# Editing a minibinder against a SegE-like GIY-YIG domain

The target is a putative endonuclease SegE-like GIY-YIG domain-containing protein from Enterobacterales.

Target sequence: MFYKDQWNISDVTDGNYTSFVYIIEFPETGEFYYGKKMIYQKVKSIDKLKVNSVESNWKNYTGSSKTVNAMIDAGMDYTKKILYCVKSDAEASIIETALISYFGLHPDNLNKAILCKARLPKNRRDLFNVLQDLVAMLGNR

Starting binder sequence: QEFTPEERRRLDALRELVEEIREEMGGDDPAIRAILAQIEEAKARQSLEGLEEAKEEFIALIREFRRRRQ

The predicted pose of the binder on its target:
């Protein structure tokens, strides 16, 4: 069991990434939620990362879902795990959308919508391999 | 003794969750009404133990409700 209210990765601010995709799980009900988060304010891709970029609230972040945040605020047990770190918000959006599309019909999934408008990248083999690994890792729900 | 701000947030959040499930169920479920009454009683008594009991009843309801929808 990882520490409650902490990510499984303690620091993602080494300058190699600008976004990550995560899962929040509630063991008491079996419910789960996928999301993404930008590591720095207003930095959507690695080519826009600067020495004076301001870190986001990613350490304490628990998503934008009203239901998920109410469950956490009500004191339900939960874990939060960074699944994959990426160099752009577009890549995070693609991974998040794929996970919600694949797992979102599960009755225990807490995601309510797919809100993604992203172009597929030209060099997509690596992202495909990542998705295959994530689906295999997350697959027995 | 009054709830701390954190304990008050826990109560408000639990009430919000119960109301949300009430809406999903169509709004007239005796178990939901009982849990809402437990929450209000815990608030009136400023009882953290009562709030925890209401939370446990809500968790049990969620597990049962979700299983029926499968």
């Amino acid at each position: 069991m990882f520490y409650k209210d902490q990510w499984n990765i303690s620091d993602v601010t080494d300058g190699n990434y600008t976004s990550f995709v995560y899962i929040i799980e509630f063991p008491e009900t079996g419910e789960f939620y996928y999301g993404k988060k930008m590591i720095y304010q207003k930095v959507k891709s690695i080519d826009k990362l600067k020495v004076n970029s301001v870190e986001s609230n990613w350490k304490n972040y628990t998503g934008s879902s009203k239901t998920v945040n109410a469950m956490i605020d009500a004191g339900m047990d939960y874990t939060k795990k960074i699944l994959y770190c990426v160099k752009s918000d577009a890549e995070a959006s693609i991974i998040e959308t794929a996970l919600i599309s694949y797992f979102g019909l599960h009755p225990d999934n807490l995601n309510k919508a797919i809100l993604c408008k992203a172009r597929l990248p030209k060099n997509r083999r690596d992202l495909f391999n990542v998705l295959q690994d994530l689906v295999a890792m997350l697959g027995n729900r | 003794q009054e709830f701390t701000p954190e304990e008050r947030r826990r109560l408000d959040a639990l009430r919000e969750l119960v109301e949300e499930i009430r809406e999903e169920m169509g709004g007239d479920d005796p178990a939901i009404r009982a849990i809402l009454a437990q929450i209000e009683e815990a608030k009136a008594r400023q009882s953290l133990e009562g709030l925890e009991e209401a939370k446990e009843e809500f968790i049990a309801l969620i597990r049962e409700f979700r299983r029926r929808r499968q």

All structures and binding outcomes here are computed predictions, not laboratory measurements.

## Trial 1

Is complex formation predicted to be favoured or disfavoured by the binder edits R9→N/L14→A/I62→N?

Result: Strongly disfavoured, so the starting design remains the current lead. In its first helix, R9 and L14 graze target D73 and A74 respectively, while I62 in helix 3 rests against target T29. The variant cannot be placed reliably, and no single edit can be blamed.

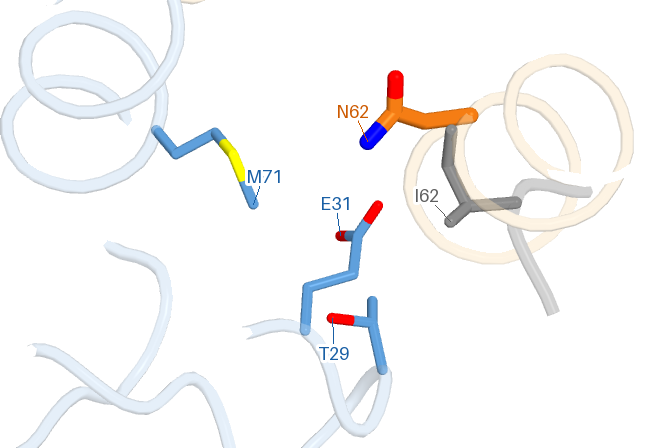
I62→N near target T29, E31 and M71, with the old side chain gray, the new one orange and target residues blue. Throughout, dashed lines are the polar contacts of just the one model drawn; the discussion ignores those that don't recur across predictions.

## Trial 2

Does L17→F seem likely to improve, impair or maintain binding?

Result: Likely impairs it severely. Binder L17, in helix 1, nestles against target A70 and M71, but with phenylalanine no dependable complex emerges. Both are hydrophobic, so the ring's size or shape is the probable obstacle.

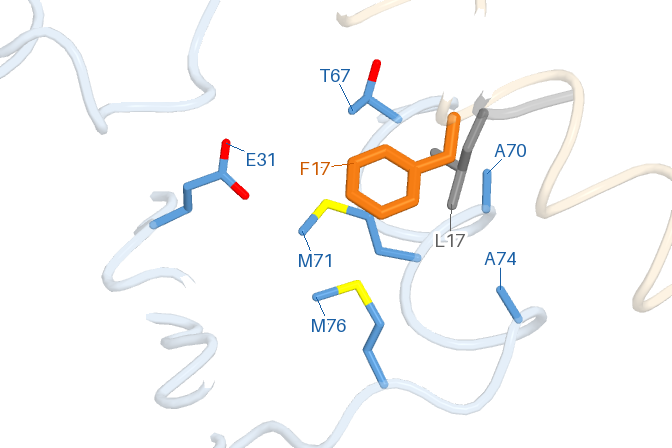
L17→F with target E31, T67, A70, M71, A74 and M76.

## Trial 3

Can the R10→Q/L17→I/R63→D variant out-bind the current lead in the prediction?

Result: No, it falls far short, with no trustworthy placement. In the lead, R10 skims target D73 and A74, L17 meets A70 and M71, and R63 hydrogen-bonds to the target's E28 backbone. Losing two positive charges near acidic residues could hurt, as could isoleucine's different branching.

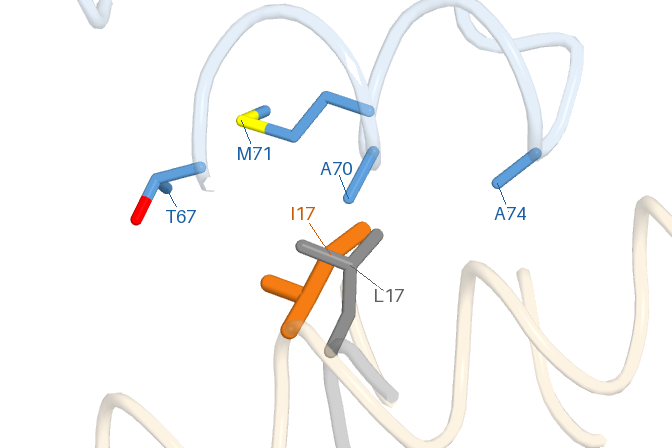
L17→I with target T67, A70, M71 and A74.

## Trial 4

Does R66→K reduce the binder's predicted affinity for the target?

Result: No, affinity seems to increase, and this variant becomes the current lead. The arginine, in helix 3, forms a salt bridge with target E31. Lysine lies against both E31 and D108 and bridges to D108, suggesting that its slimmer tip fits better between strand and loop.

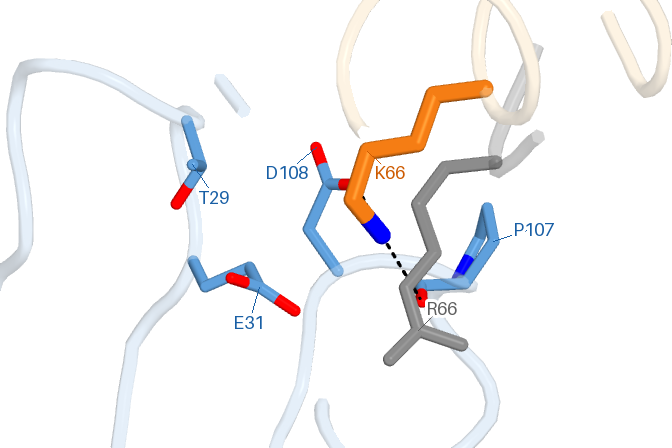
R66→K with target T29, E31, P107 and D108.

## Trial 5

Does the model favour or disfavour complex formation after E56→K/I62→L/K66→A?

Result: It strongly disfavours it and finds no convincing arrangement. E56→K removes a like-charge pairing with target E28, which looks helpful on paper. However, I62→L reshapes the contact with target T29, and alanine cannot keep binder K66's salt bridge to D108. Their effects cannot be separated.

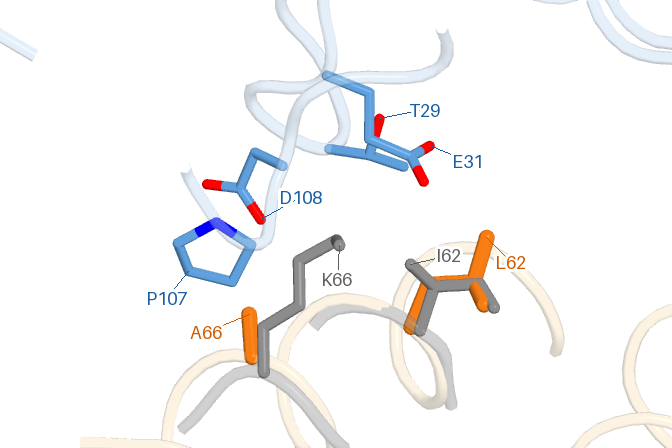
K66→A and I62→L with target T29, E31, P107 and D108.

## Trial 6

Is K66→N expected to improve, impair or maintain binding?

Result: Likely maintains it, and the lead keeps lysine. Asparagine replaces the salt bridge to target D108 with a hydrogen bond. Binder R69 also gains a hydrogen bond to the target's P107 backbone, and binder Q70 settles against that proline. These contacts may compensate for the missing charge.

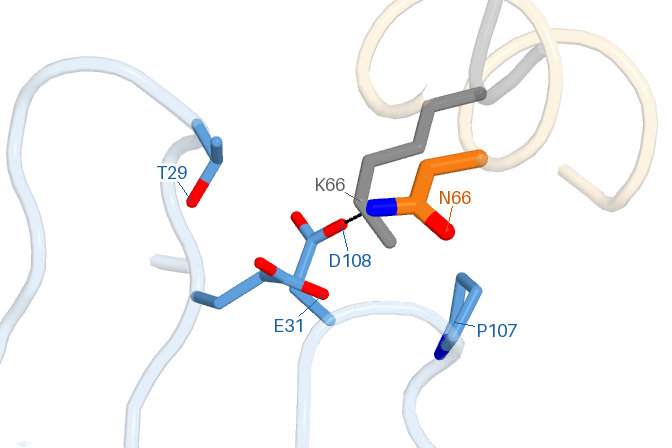
K66→N with target T29, E31, P107 and D108.

## Trial 7

Can the I62→T variant be expected to out-bind the current lead?

Result: Yes, it can, and it takes over as the lead. Both side chains rest on target T29, so the contacts do not explain the gain. Threonine keeps isoleucine's branching while being smaller and more polar, which may suit a spot near acidic target E31.

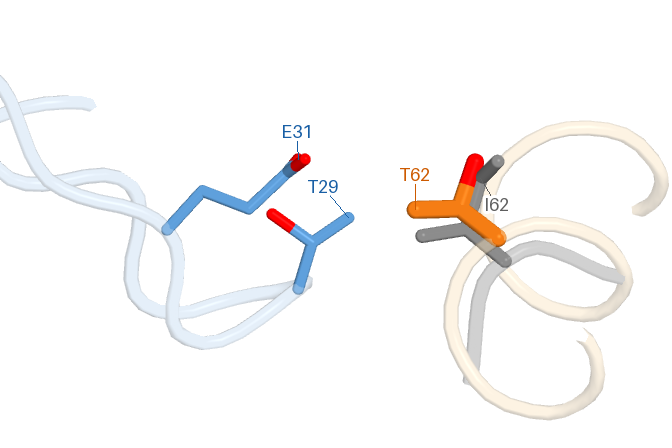
I62→T with target T29 and E31.

## Trial 8

Does E16→F/E23→D/R69→Q reduce the modelled affinity?

Result: No, affinity seems to increase, and all three edits enter the current lead. In helix 1, binder position 16 gives up a salt bridge to target K66, but its new ring covers both that lysine and A70. Binder Q69 sits against target P107, which arginine only brushed, while position 23 makes no lasting contact either way. Broader nonpolar contact is a plausible cause, though no edit is tested alone.

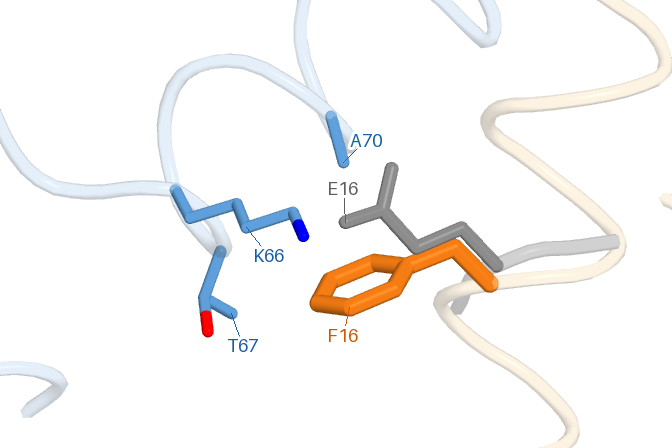
E16→F with target K66, T67 and A70.

## Trial 9

Is complex formation predicted to be favoured or disfavoured by L17→F/I59→H/T62→K?

Result: Strongly disfavoured, and the binder's position becomes uncertain. In the lead, L17 touches target A70 and M71, I59 leans on the E28–T29 loop, and T62 meets T29. L17→F is damaging alone in trial 2, so this says little about the other two edits.

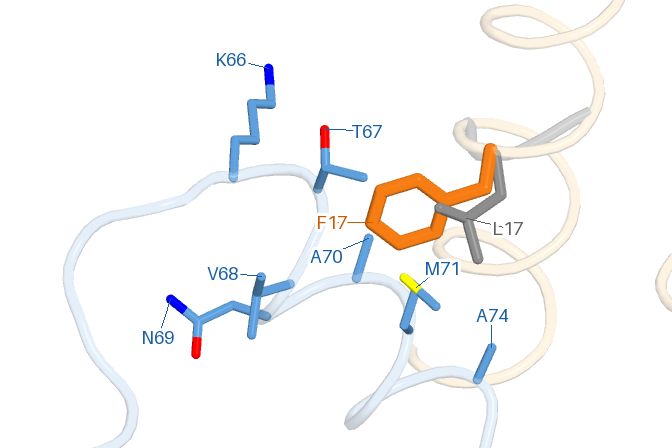
L17→F, with the variant laid onto the earlier design's pose, beside target K66, T67, V68, N69, A70, M71 and A74.

## Trial 10

Is F16→I/K55→E/R63→V likely to improve, impair or maintain binding?

Result: Likely impairs it greatly, leaving no credible binding mode. The edits remove the ring over target K66 and A70, the lysine that hydrogen-bonds to the target's G75 backbone, and the arginine now lying against T29. Any of these losses could contribute.

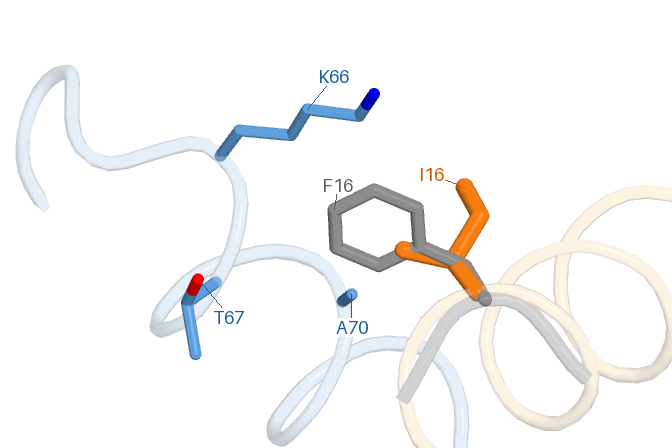
F16→I with target K66, T67 and A70.

## Trial 11

Can the R10→F/L17→M/K66→Y variant out-bind the current lead in the model?

Result: No, it falls far short, despite new contacts. Binder F10 settles on target A74, and M17 shifts from A70 toward A74 and M76 while keeping M71. In the lead, binder K66 now salt-bridges to target E31 and hydrogen-bonds to the P107 backbone; tyrosine trades those links for a hydrogen bond to E31 and contact with D108.

Elsewhere, binder E20 loses its hold on target T67, and binder K55 switches from the G75 backbone to that of A74. The larger side chains may displace the binder from a better fit.

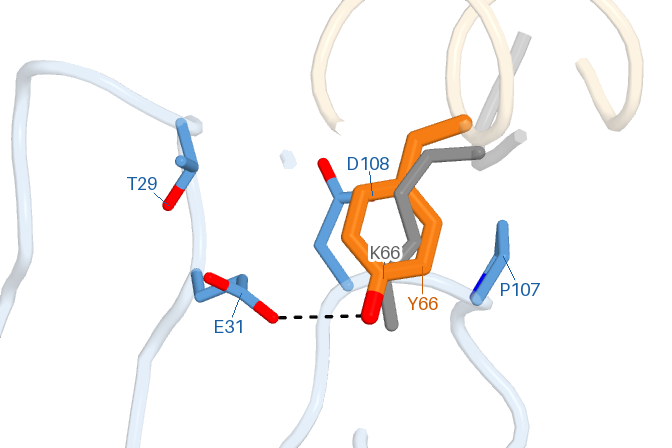
K66→Y with target T29, E31, P107 and D108.

## Trial 12

Does T62→E reduce the computed affinity?

Result: Yes, affinity seems to decrease, so threonine stays. Glutamate gives up the contact with target T29 and brings negative charge close to E31, making repulsion a likely cause. Binder K66 gains a salt bridge to target D108, but loses its hydrogen bond to P107, and binder Q69 also slips off that proline.

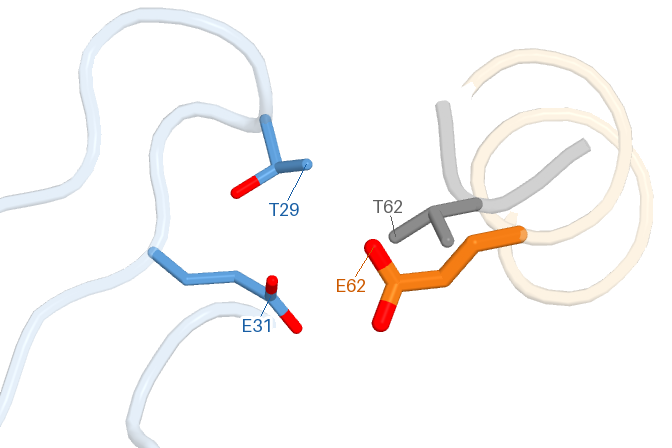
T62→E with target T29 and E31.

## Trial 13

Is complex formation favoured or disfavoured by K55→E in the prediction?

Result: Strongly disfavoured. Binder K55, in helix 3, hydrogen-bonds to the backbone of target G75, just beyond a helix end. Glutamate cannot donate that bond and merely grazes A74. Exposed carbonyls at a helix end generally suit a positive donor, which probably explains the cost.

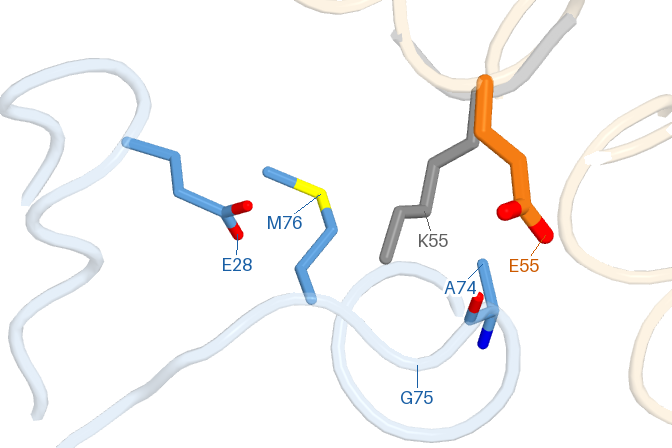
K55→E with target E28, A74, G75 and M76.

## Trial 14

In the current lead, is L17→F alone likely to improve, impair or maintain binding?

Result: Likely impairs it severely, as in the starting design. Without leucine against target A70 and M71, the model again cannot settle on a complex. The edits adopted since then apparently make no room for a ring.

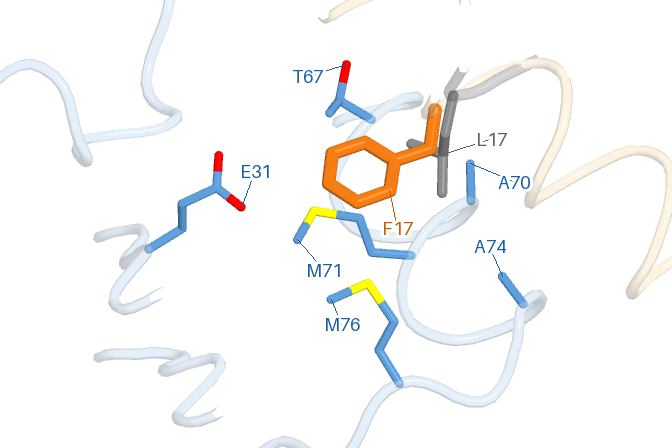
L17→F with target E31, T67, A70, M71, A74 and M76.

## Trial 15

Is the R10→E variant predicted to out-bind the current lead?

Result: No, it falls short. Arginine only skims target D73 and A74, whereas glutamate sits against A74, and binder L17, K55 and R63 all gain contacts. These gains do not explain the decline, but reversing the charge near acidic D73 might.

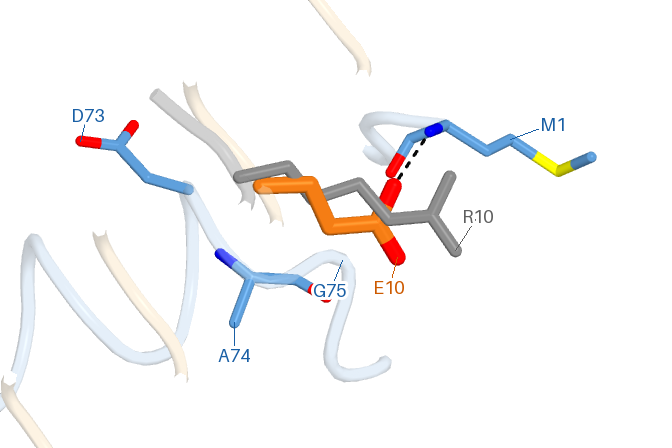
R10→E with target M1, D73, A74 and G75.

## Trial 16

Does F58→H reduce the binder's predicted affinity?

Result: No, affinity seems steady, and the lead keeps phenylalanine. Binder F58, in helix 3, only brushes target M76, and histidine makes no persistent contact. That marginal touch appears to contribute little.

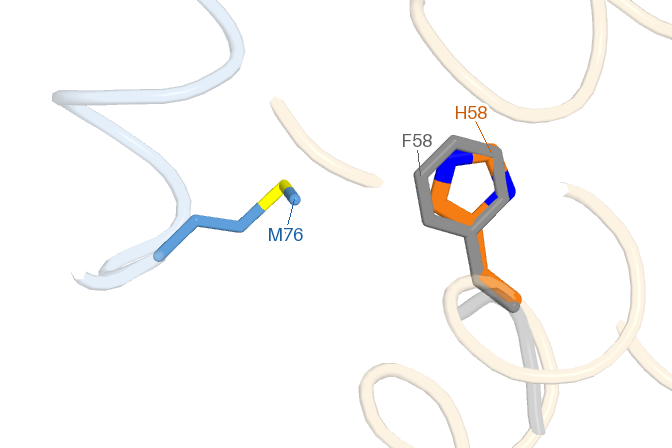
F58→H with target M76.

## Trial 17

Does the model favour or disfavour complex formation with F16→W/E20→T/R63→S?

Result: It disfavours it, so the lead stands. Tryptophan keeps the contacts with target K66 and A70 and adds T67. However, T20 loses glutamate's hydrogen bond to target T67 and salt bridge to K112, S63 no longer rests on T29, and binder Q69 leaves P107. These losses may outweigh anything the larger ring offers.

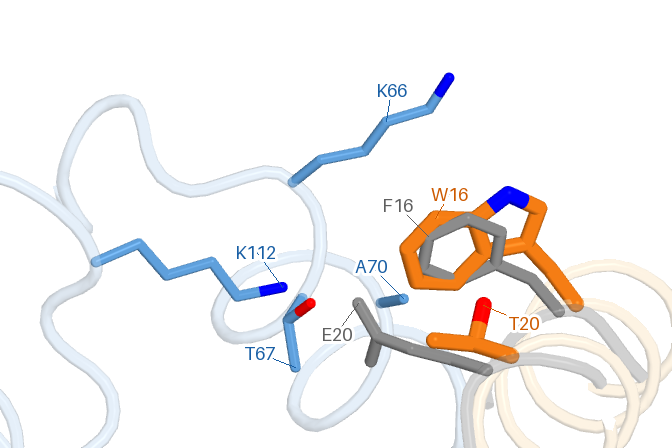
F16→W and E20→T with target K66, T67, A70 and K112.

## Trial 18

Should R10→N be expected to improve, impair or maintain binding?

Result: Likely impairs it, so arginine stays. Both residues only skim target D73 and A74, leaving no contact change to explain the result. Together with trial 15, this suggests that positive charge near D73 helps even without a salt bridge.

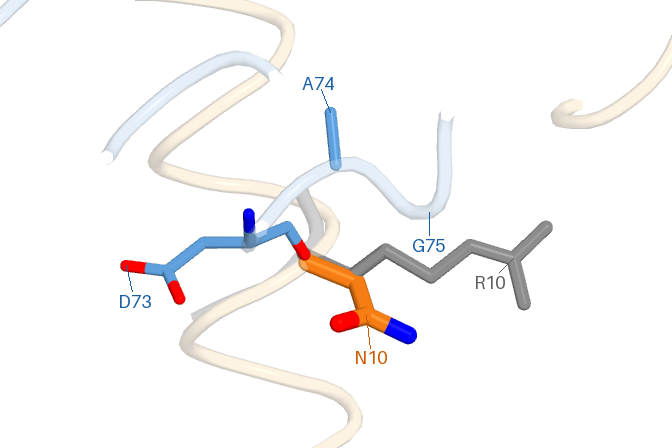
R10→N with target D73, A74 and G75.

## Trial 19

Can the R10→N/F16→H/R63→I variant out-bind the current lead in the prediction?

Result: No, it falls far short. Binder N10 now hydrogen-bonds to the target's D73 backbone and touches A74. But H16 retains only a glancing contact with target A70, I63 just brushes E28 and T29, and binder Q69 loses P107. The drop exceeds that of R10→N alone, suggesting a further cost from one or both other edits.

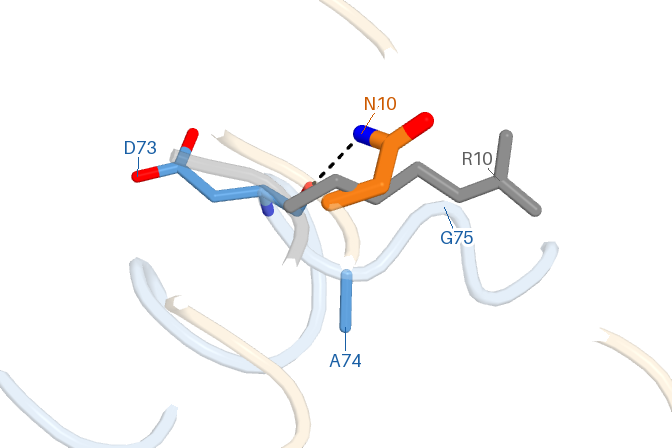
R10→N with target D73, A74 and G75.

## What this target wants from a binder

The best design comes from trial 8 and carries E16→F/E23→D/I62→T/R66→K/R69→Q. It is predicted to bind far better than the start, with a confidently modelled interface.

Final binder sequence: QEFTPEERRRLDALRFLVEEIRDEMGGDDPAIRAILAQIEEAKARQSLEGLEEAKEEFIALTREFKRRQQ

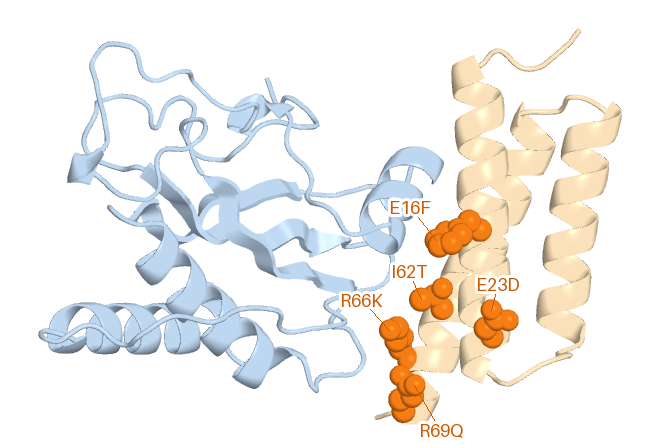
The whole final complex, with the target pale blue, the binder pale orange and side chains that differ from the start as orange spheres.

In binder helix 1, the predictions favour a nonpolar patch of A13, F16 and L17 against the target helix spanning K66 to A74. Leucine is preferred at 17: phenylalanine is very costly, and isoleucine and methionine appear only in much poorer combinations. Flanking the patch, binder E20 links to target T67 and K112, while R10 offers positive charge near D73.

In helix 3, the predictions favour lysine at 55 for the target's G75 backbone, and a small polar threonine at 62, which joins I59 and R63 along the target's E28–T29 loop. Position 66 suits lysine or asparagine, reaching toward target E31 or the P107–D108 loop, with binder Q69 against P107.

The predictions argue against glutamate at binder positions 10, 55 and 62, against a ring at 17, and against assuming that extra contacts mean tighter binding.